Side-chain replacements in a minibinder against tRNA 2-thiouridine synthesizing protein A

The target was tRNA 2-thiouridine synthesizing protein A from Rhodobacterales, and the sequence used may represent one domain of it.

Target sequence: MTAGAEIDARGLLCPLPVLRLRKALLSLSPGARAVLIATDPAAIIDVPHFCAEAGHRLLGMQDRPDGARAYTVQRGPDPSPDIQTDMTP

The binder was a helical miniprotein of 67 residues.

Starting binder sequence: SFAAEAARRYRRHAAALERLKKRVPEENFPLQIFERVLNQVKKEEDEEVVRQKLSLLAHIERLIEAQ

Predicted starting complex, target first:
């Protein structure tokens, strides 16, 4: 399934845009993409930070004609359920 | 508890604000965001929102100190 989510967070102040993104990403499979549309300039810092902490990949930021910025994020893998399960080669 | 830990983290970031102001001019974009989020977090009751704000504050502090 080619699932994509678009999260309209224009007018919201951080951290609300990234929290909506987090919720949307939890409903997607790993590897799926979501686009967050936000106007709060704090999202320039908040979105990359959220992606790094949650293990998602920020694929890009694009300015929009309406003055918002679109953040394209790829959902990362689910965390390992047991770190004692050694995966050494 | 979450509330006690959040209050301690808030106090650390609040104390750091004056030091950060000495490192960058007042127009510095990360500093402006830091101060706004710091003021917002002390009135916040939602645990998820508080966690994200405190995490963002720590991140911005590191960004400014790396300049």
């Amino acid at each position: 399934m080619t699932a994509g989510a678009e999260i309209d967070a224009r007018g919201l102040l951080c951290p609300l845009p990234v929290l909506r993104l987090r919720k949307a990403l939890l409903s997607l499979s790993p590897g799926a993409r979501a686009v967050l549309i936000a106007t709060d300039p704090a999202a320039i810092i908040d979105v990359p930070h959220f992606c790094a902490e949650a293990g998602h990949r920020l694929l890009g930021m694009q300015d929009r004609p309406d003055g918002a910025r679109a953040y394209t994020v790829q959902r990362g893998p689910d965390p390992s359920p047991d770190i004692q399960t050694d995966m050494t080669p | 508890s979450f509330a006690a830990e959040a209050a301690r983290r808030y106090r650390r970031h609040a104390a750091a604000l004056e030091r950060l102001k000495k490192r960058v001019p007042e127009e510095n974009f990360p500093l402006q965001i830091f101060e706004r989020v710091l003021n917002q977090v002390k009135k916040e009751e939602d645990e998820e929102v508080v966690r994200q704000k405190l995490s963002l504050l720590a991140h911005i502090e590191r960004l400014i100190e790396a300049q």

The site on the target comprised helical residues Leu16, Val18, Leu19, Arg22, Pro41, Ala42, Ile44, Ile45, Asp46, His49, Phe50 and Glu53, together with loop residues Leu13, Cys14, Pro15 and Asp40. The starting binder faced it with helices 2 and 3. Each trial was made from, and compared with, the best design so far, called the parent. Every structure and binding outcome described here was computed, not measured.

Trial 1. With R36Y/R62L introduced, binding was predicted to weaken greatly. In the parent, binder Arg36 on helix 2 formed a salt bridge with target Asp40, while Arg62 on helix 3 only grazed target His49. The variant settled in a different pose, with Tyr36 against target Ala52 and Leu62 making no lasting contact. Tyrosine cannot supply the positive charge that paired with Asp40, which may have helped displace the binder, although both arginines were removed together.

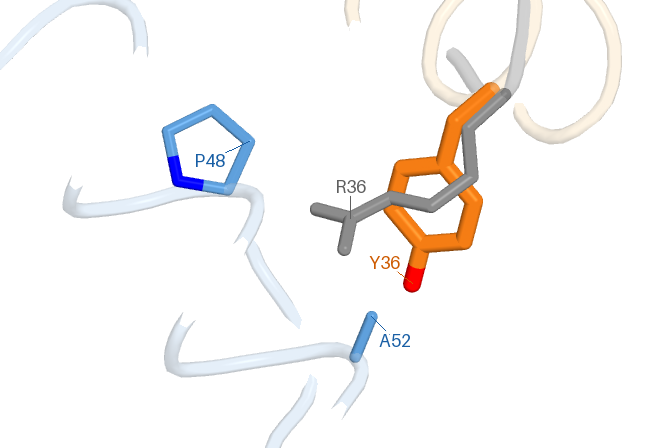
R36Y near target Pro48 and Ala52, with the old binder laid onto the new pose, the old side chain gray, the new one orange and target residues blue. In every panel, a dashed line is a polar contact in that particular model; the text counts only contacts that most of the models share.

Trial 2. R36Y/H59M was flagged as probably much looser than the parent. Binder His59 on helix 3 had rested against target His49, and methionine exchanged its ring for a flexible chain. The variant could not be placed reliably on the target, so its contacts were unknown. Loss of the salt bridge from binder Arg36 to target Asp40 was shared with trial 1 and was a plausible common cause, though not an isolated one.

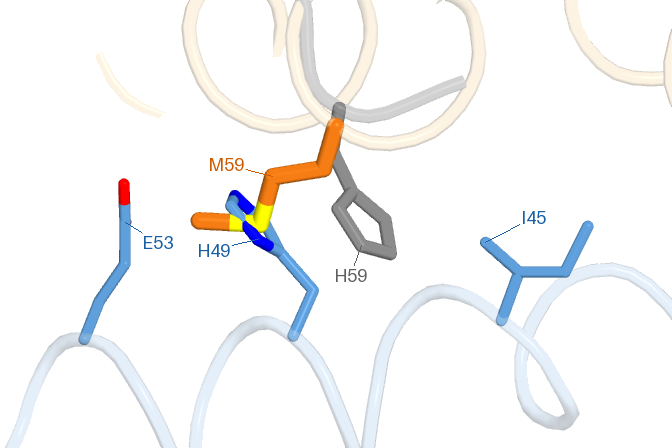
H59M near target Ile45, His49 and Glu53, with the variant laid onto the parent's pose.

Trial 3. Next to the parent, Q52L/L56F was predicted to bind far worse. On helix 3, binder Gln52 had lain against target Pro15, Val18 and Leu19 and hydrogen-bonded to Asp46, which binder Leu56 also touched. No dependable pose emerged for the variant. Leucine at 52 could not keep the hydrogen bond, and phenylalanine at 56 added a rigid ring, so either lost polar contact or crowding could have been responsible.

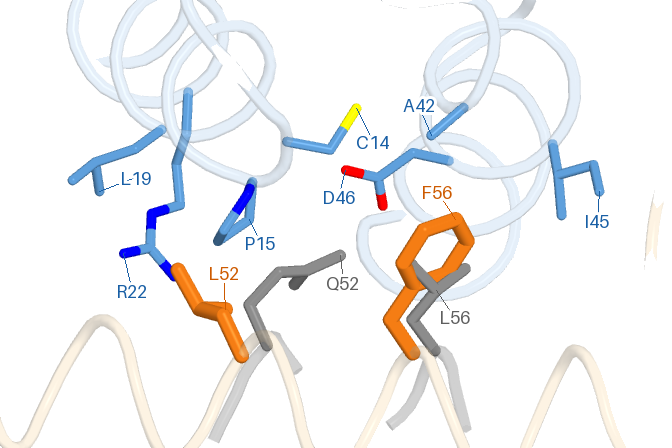
Q52L/L56F with target Cys14, Pro15, Leu19, Arg22, Ala42, Ile45 and Asp46.

Trial 4. When I33E/R62E was introduced, predicted binding fell sharply. Binder Ile33 on helix 2 had covered target Ala42, whereas Arg62 had been marginal to the interface. The variant's position on the target was uncertain. Glutamate at 33 would have brought a charge to a nonpolar contact, and the pair made the binder more negative opposite a site containing Asp40, Asp46 and Glu53.

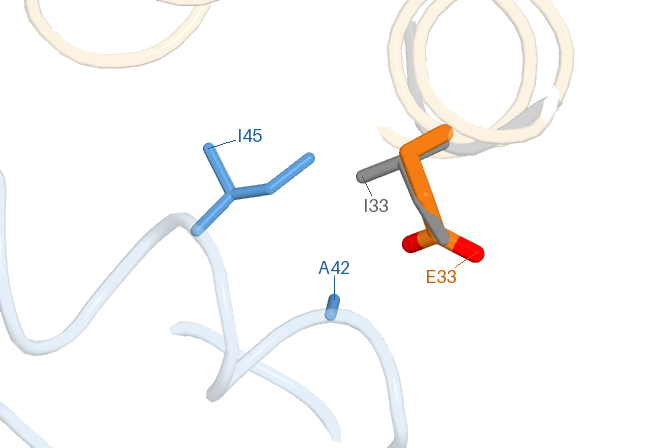
I33E near target Ala42 and Ile45, with the variant superposed on the parent's pose.

Trial 5. K53L/L56R came out as probably far looser than the parent. Binder Lys53 on helix 3 had leaned on target Pro15, and Leu56 on target Asp46. Arginine beside an aspartate might seem a natural match, but the modelling found no convincing arrangement. Position 56 may have lacked room for a long charged group, although the branched leucine at 53 could also have interfered.

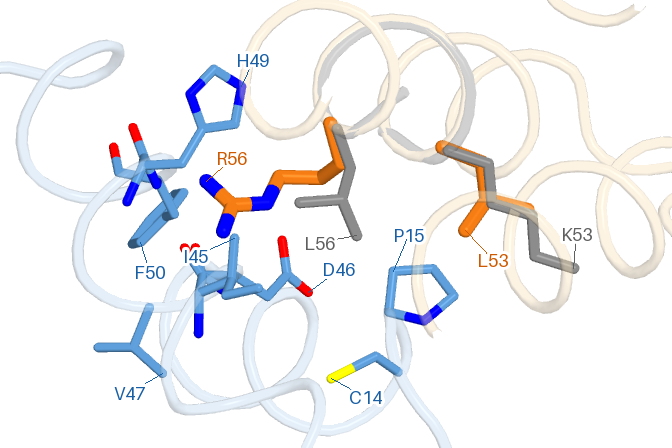
K53L/L56R superposed on the parent's pose, with target Cys14, Pro15, Ile45, Asp46, Val47, His49 and Phe50.

Trial 6. Compared with the parent, Q52R/E61A was predicted to bind better. Where binder Gln52 had hydrogen-bonded to target Asp46, Arg52 formed salt bridges with both Asp46 and Glu53 and a hydrogen bond to the Asp46 backbone. It kept contact with target Pro15 and reached Phe50, though it no longer lay against Val18 and Leu19. Arginine seemed suited to this spot, with a hydrocarbon stem for the nonpolar surface and a charged tip for the acids. Binder position 61 had no persistent target contact as either residue, so the contacts pointed to Arg52 without excluding a contribution from Ala61. This variant became the parent.

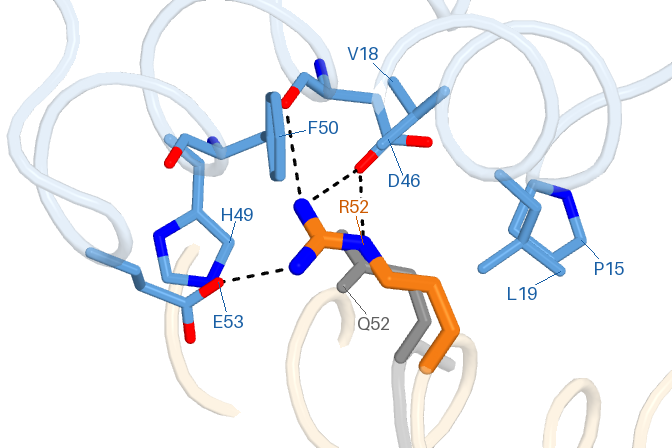
Q52R with target Pro15, Val18, Leu19, Asp46, His49, Phe50 and Glu53.

Trial 7. Introducing S55G/L56E was expected to weaken binding greatly. Binder Ser55 on helix 3 had hydrogen-bonded to target His49 and Glu53, next to the contact between binder Leu56 and target Asp46. The variant had no well-defined docking position. Glycine removed the hydroxyl and tends to destabilize helices, while glutamate at 56 would have set one acid against another. Either offered a reasonable explanation.

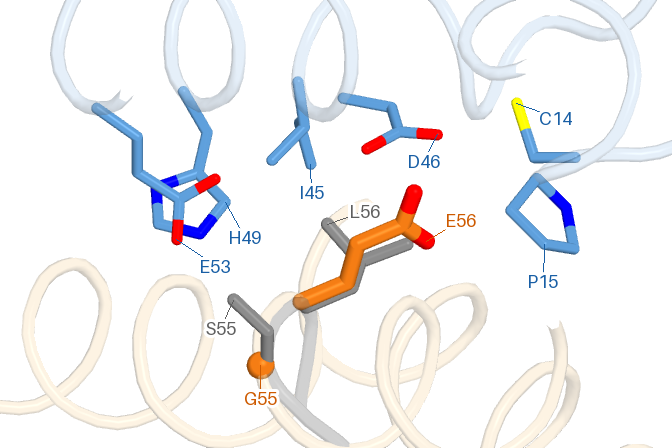
S55G/L56E laid onto the parent's pose, with target Cys14, Pro15, Ile45, Asp46, His49 and Glu53.

Trial 8. E48D/H59N was flagged as probably much looser than the parent. Binder Glu48 on helix 3 had lain along target Leu19 and formed a salt bridge with Arg22. Asp48 held neither contact, whereas binder Asn59 still met target His49 as the histidine had. Aspartate kept the charge but was one methylene shorter, which suggested that reach mattered at 48. A cost from the smaller residue at 59 could not be ruled out.

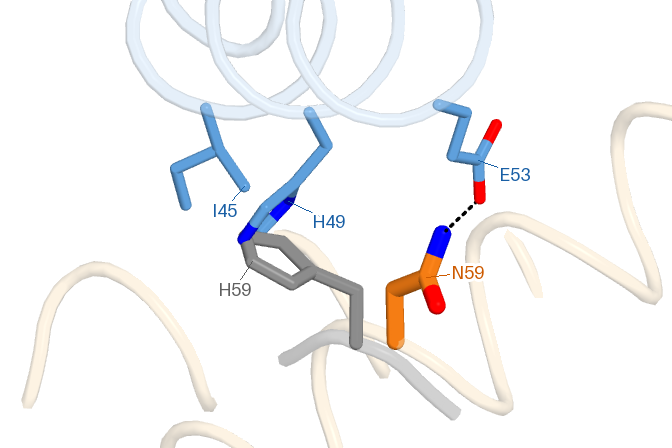
H59N with target Ile45, His49 and Glu53.

Trial 9. Against the parent, F29V/I60K was predicted to bind far worse. Binder Phe29 on helix 2 had covered target Pro41, Ile44 and Ile45, and binder Ile60 on helix 3 had also met Ile45. The variant could not be positioned with confidence. Valine offered less surface and lysine introduced a charge, so both replacements probably eroded the same hydrophobic patch.

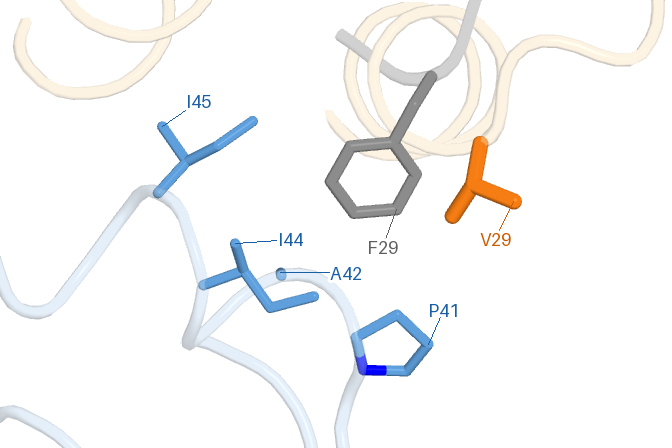
F29V with target Pro41, Ala42, Ile44 and Ile45.

Trial 10. With L56W introduced alone, binding was predicted to become much weaker. The contact of binder Leu56 with target Asp46 gave way to a model with no trustworthy pose. Here the loss could be assigned to position 56 itself. Tryptophan is hydrophobic too, so the likely difficulty was fitting its large indole into a space that suited leucine.

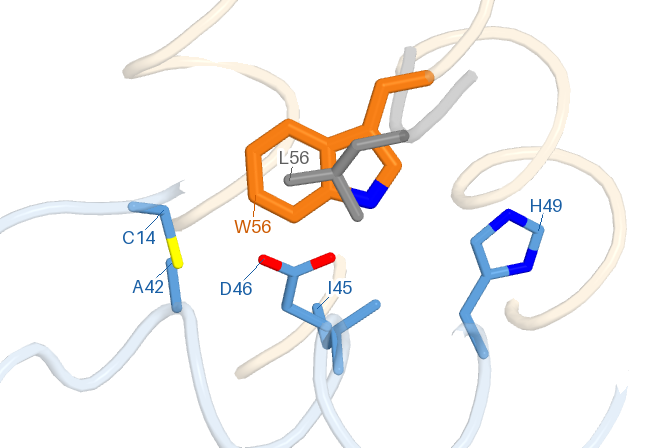
L56W with target Cys14, Ala42, Ile45, Asp46 and His49.

Trial 11. L56Q/L63E registered as probably far looser than the parent. Binder Leu56 had sat against target Asp46, and Leu63, farther along helix 3, had brushed target Ile45. Again no reliable complex was obtained. Glutamine is close to leucine in size, so bulk was a poor explanation here. Burying a polar amide, or placing a charge near Ile45, seemed more likely.

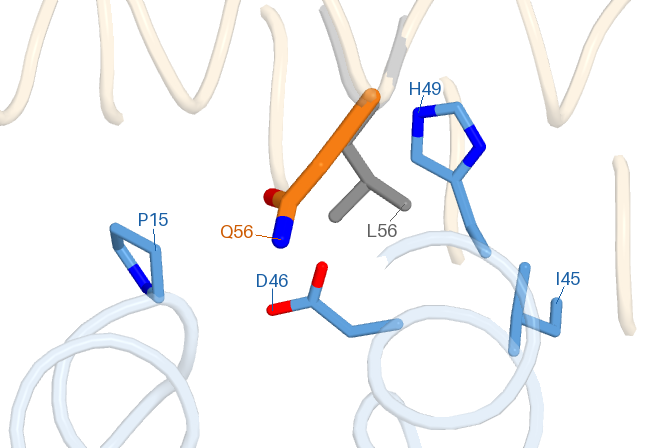
L56Q near target Pro15, Ile45, Asp46 and His49, with the variant laid onto the parent's pose.

Trial 12. Next to the parent, the H59F variant was predicted to bind about equally well. Binder Phe59 preserved the histidine's contact with target His49 and also touched Ile45. The position evidently accepted a nonpolar ring, but the added contact brought no clear benefit. The parent, with His59, was kept.

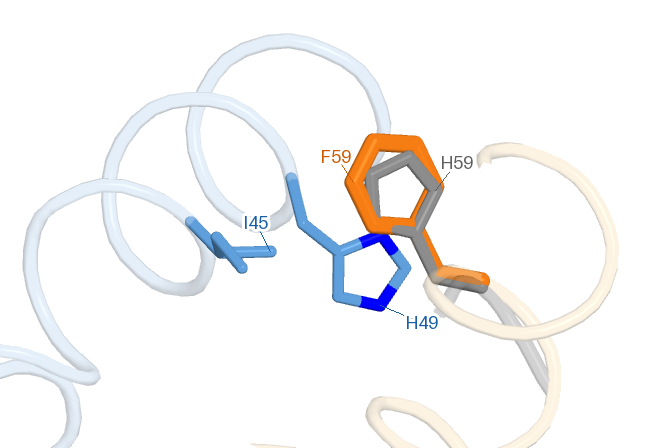
H59F with target Ile45 and His49.

Trial 13. When E27D/R52Q was introduced, predicted binding weakened. Binder position 27, in a loop, stayed clear of the target before and after. The restored Gln52 touched target Pro15 and Leu19 but lacked the arginine's salt bridges to Asp46 and Glu53, its backbone hydrogen bond and its contact with Phe50. Because binder Ala61 was still present, this strengthened the inference that Arg52 drove the gain in trial 6, though the loop replacement kept it from being a clean test.

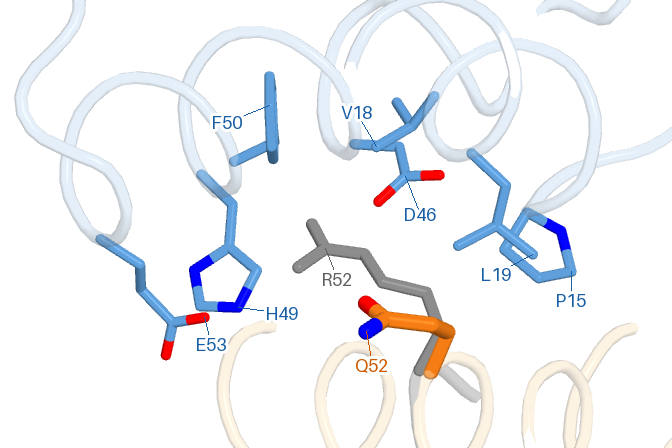
R52Q with target Pro15, Val18, Leu19, Asp46, His49, Phe50 and Glu53.

Trial 14. L20F/V37I was flagged as probably tighter than the parent. Binder position 20 on helix 1 made no sustained target contact as leucine or phenylalanine. On helix 2, Val37 had made none either, while the longer Ile37 just reached target Cys14. So light a touch did not fully explain the gain, and an effect of Phe20 on the binder's own packing remained possible. Both replacements were carried into the new parent.

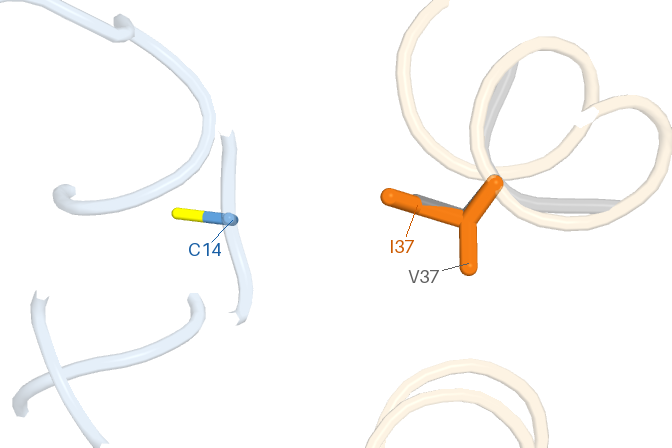
V37I with target Cys14.

Trial 15. Relative to the parent, E48Q/L56N was predicted to bind far worse, and its placement was unresolved. Glutamine kept the length with which binder Glu48 had reached target Leu19, but not the charge needed for a salt bridge to Arg22. Asparagine put a short polar group where binder Leu56 had met target Asp46. The result fitted a preference for leucine at 56, although the two effects could not be separated.

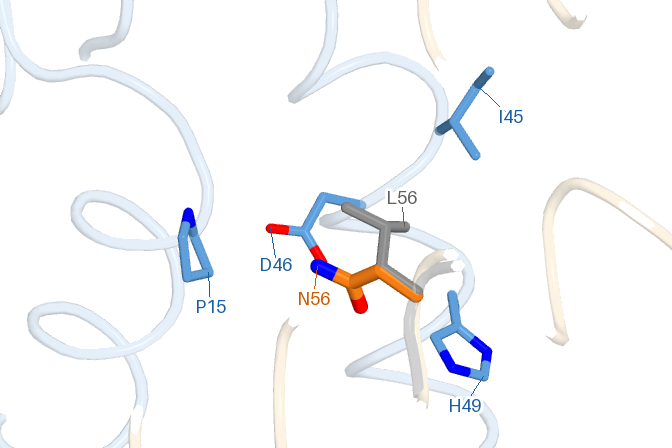
L56N near target Pro15, Ile45, Asp46 and His49, with the variant superposed on the parent's pose.

Trial 16. With K53A introduced, binding was predicted to improve. Binder Ala53 still touched target Pro15, as the lysine had. Elsewhere, binder Ile37 now rested properly against target Cys14, and binder Gln40 on helix 2 met Leu13 and hydrogen-bonded to the Cys14 backbone. A contact between binder Ile33 and target Ile45 was lost. Trimming the long side chain probably let helix 2 settle closer to the target loop. The replacement was kept.

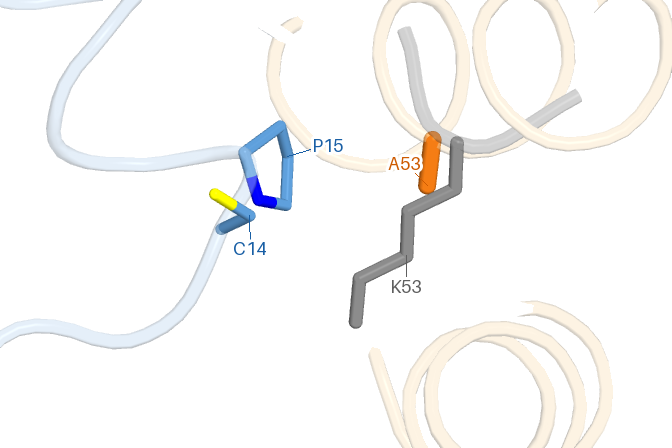
K53A with target Cys14 and Pro15.

The best design overall came from trial 16 and carried L20F/V37I/Q52R/K53A/E61A. It was predicted to bind far better than the starting design, with a confidently modelled interface.

Final binder sequence: SFAAEAARRYRRHAAALERFKKRVPEENFPLQIFERILNQVKKEEDEEVVRRALSLLAHIARLIEAQ

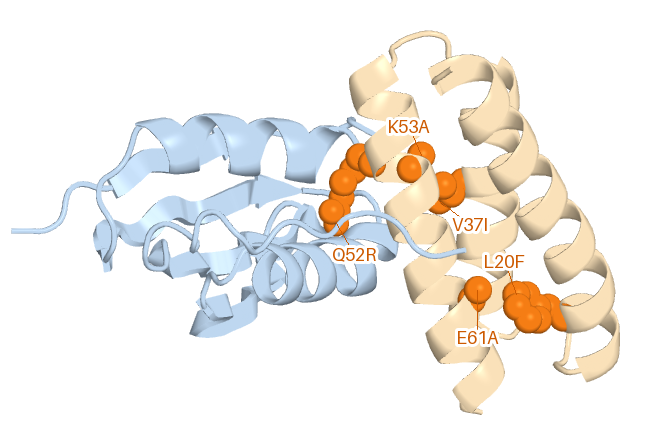
The whole final complex, with the target pale blue, the binder pale orange and side chains that differ from the start as orange spheres.

Taken together, the predictions favored a binder with arginine at 52, bridging target Asp46 and Glu53 while lying along Pro15, Val18, Leu19 and Phe50 in the final model. Beside it they favored a small residue at 53 and leucine at 56. Every variant that replaced Leu56, whether with an aromatic, charged or polar residue, lost a reliable pose, although only tryptophan was tested alone. Hydrophobic binder residues Phe29, Ile33, Ile60 and Leu63 covered the patch formed by target Pro41, Ala42 and Ile45. Binder Ile37 and Gln40 engaged the loop at Leu13 and Cys14, and Val49 met Pro15, Leu16 and Leu19.

The favored polar pairings were binder Arg36 with target Asp40, binder Glu48 with target Arg22, and binder Ser55 with target His49 and Glu53. Either histidine or phenylalanine served at binder position 59. Largely on the evidence of paired replacements, the predictions argued against removing Arg36 or the Ser55 hydroxyl, shortening or neutralizing Glu48, shrinking Phe29, or placing charges against the hydrophobic patch.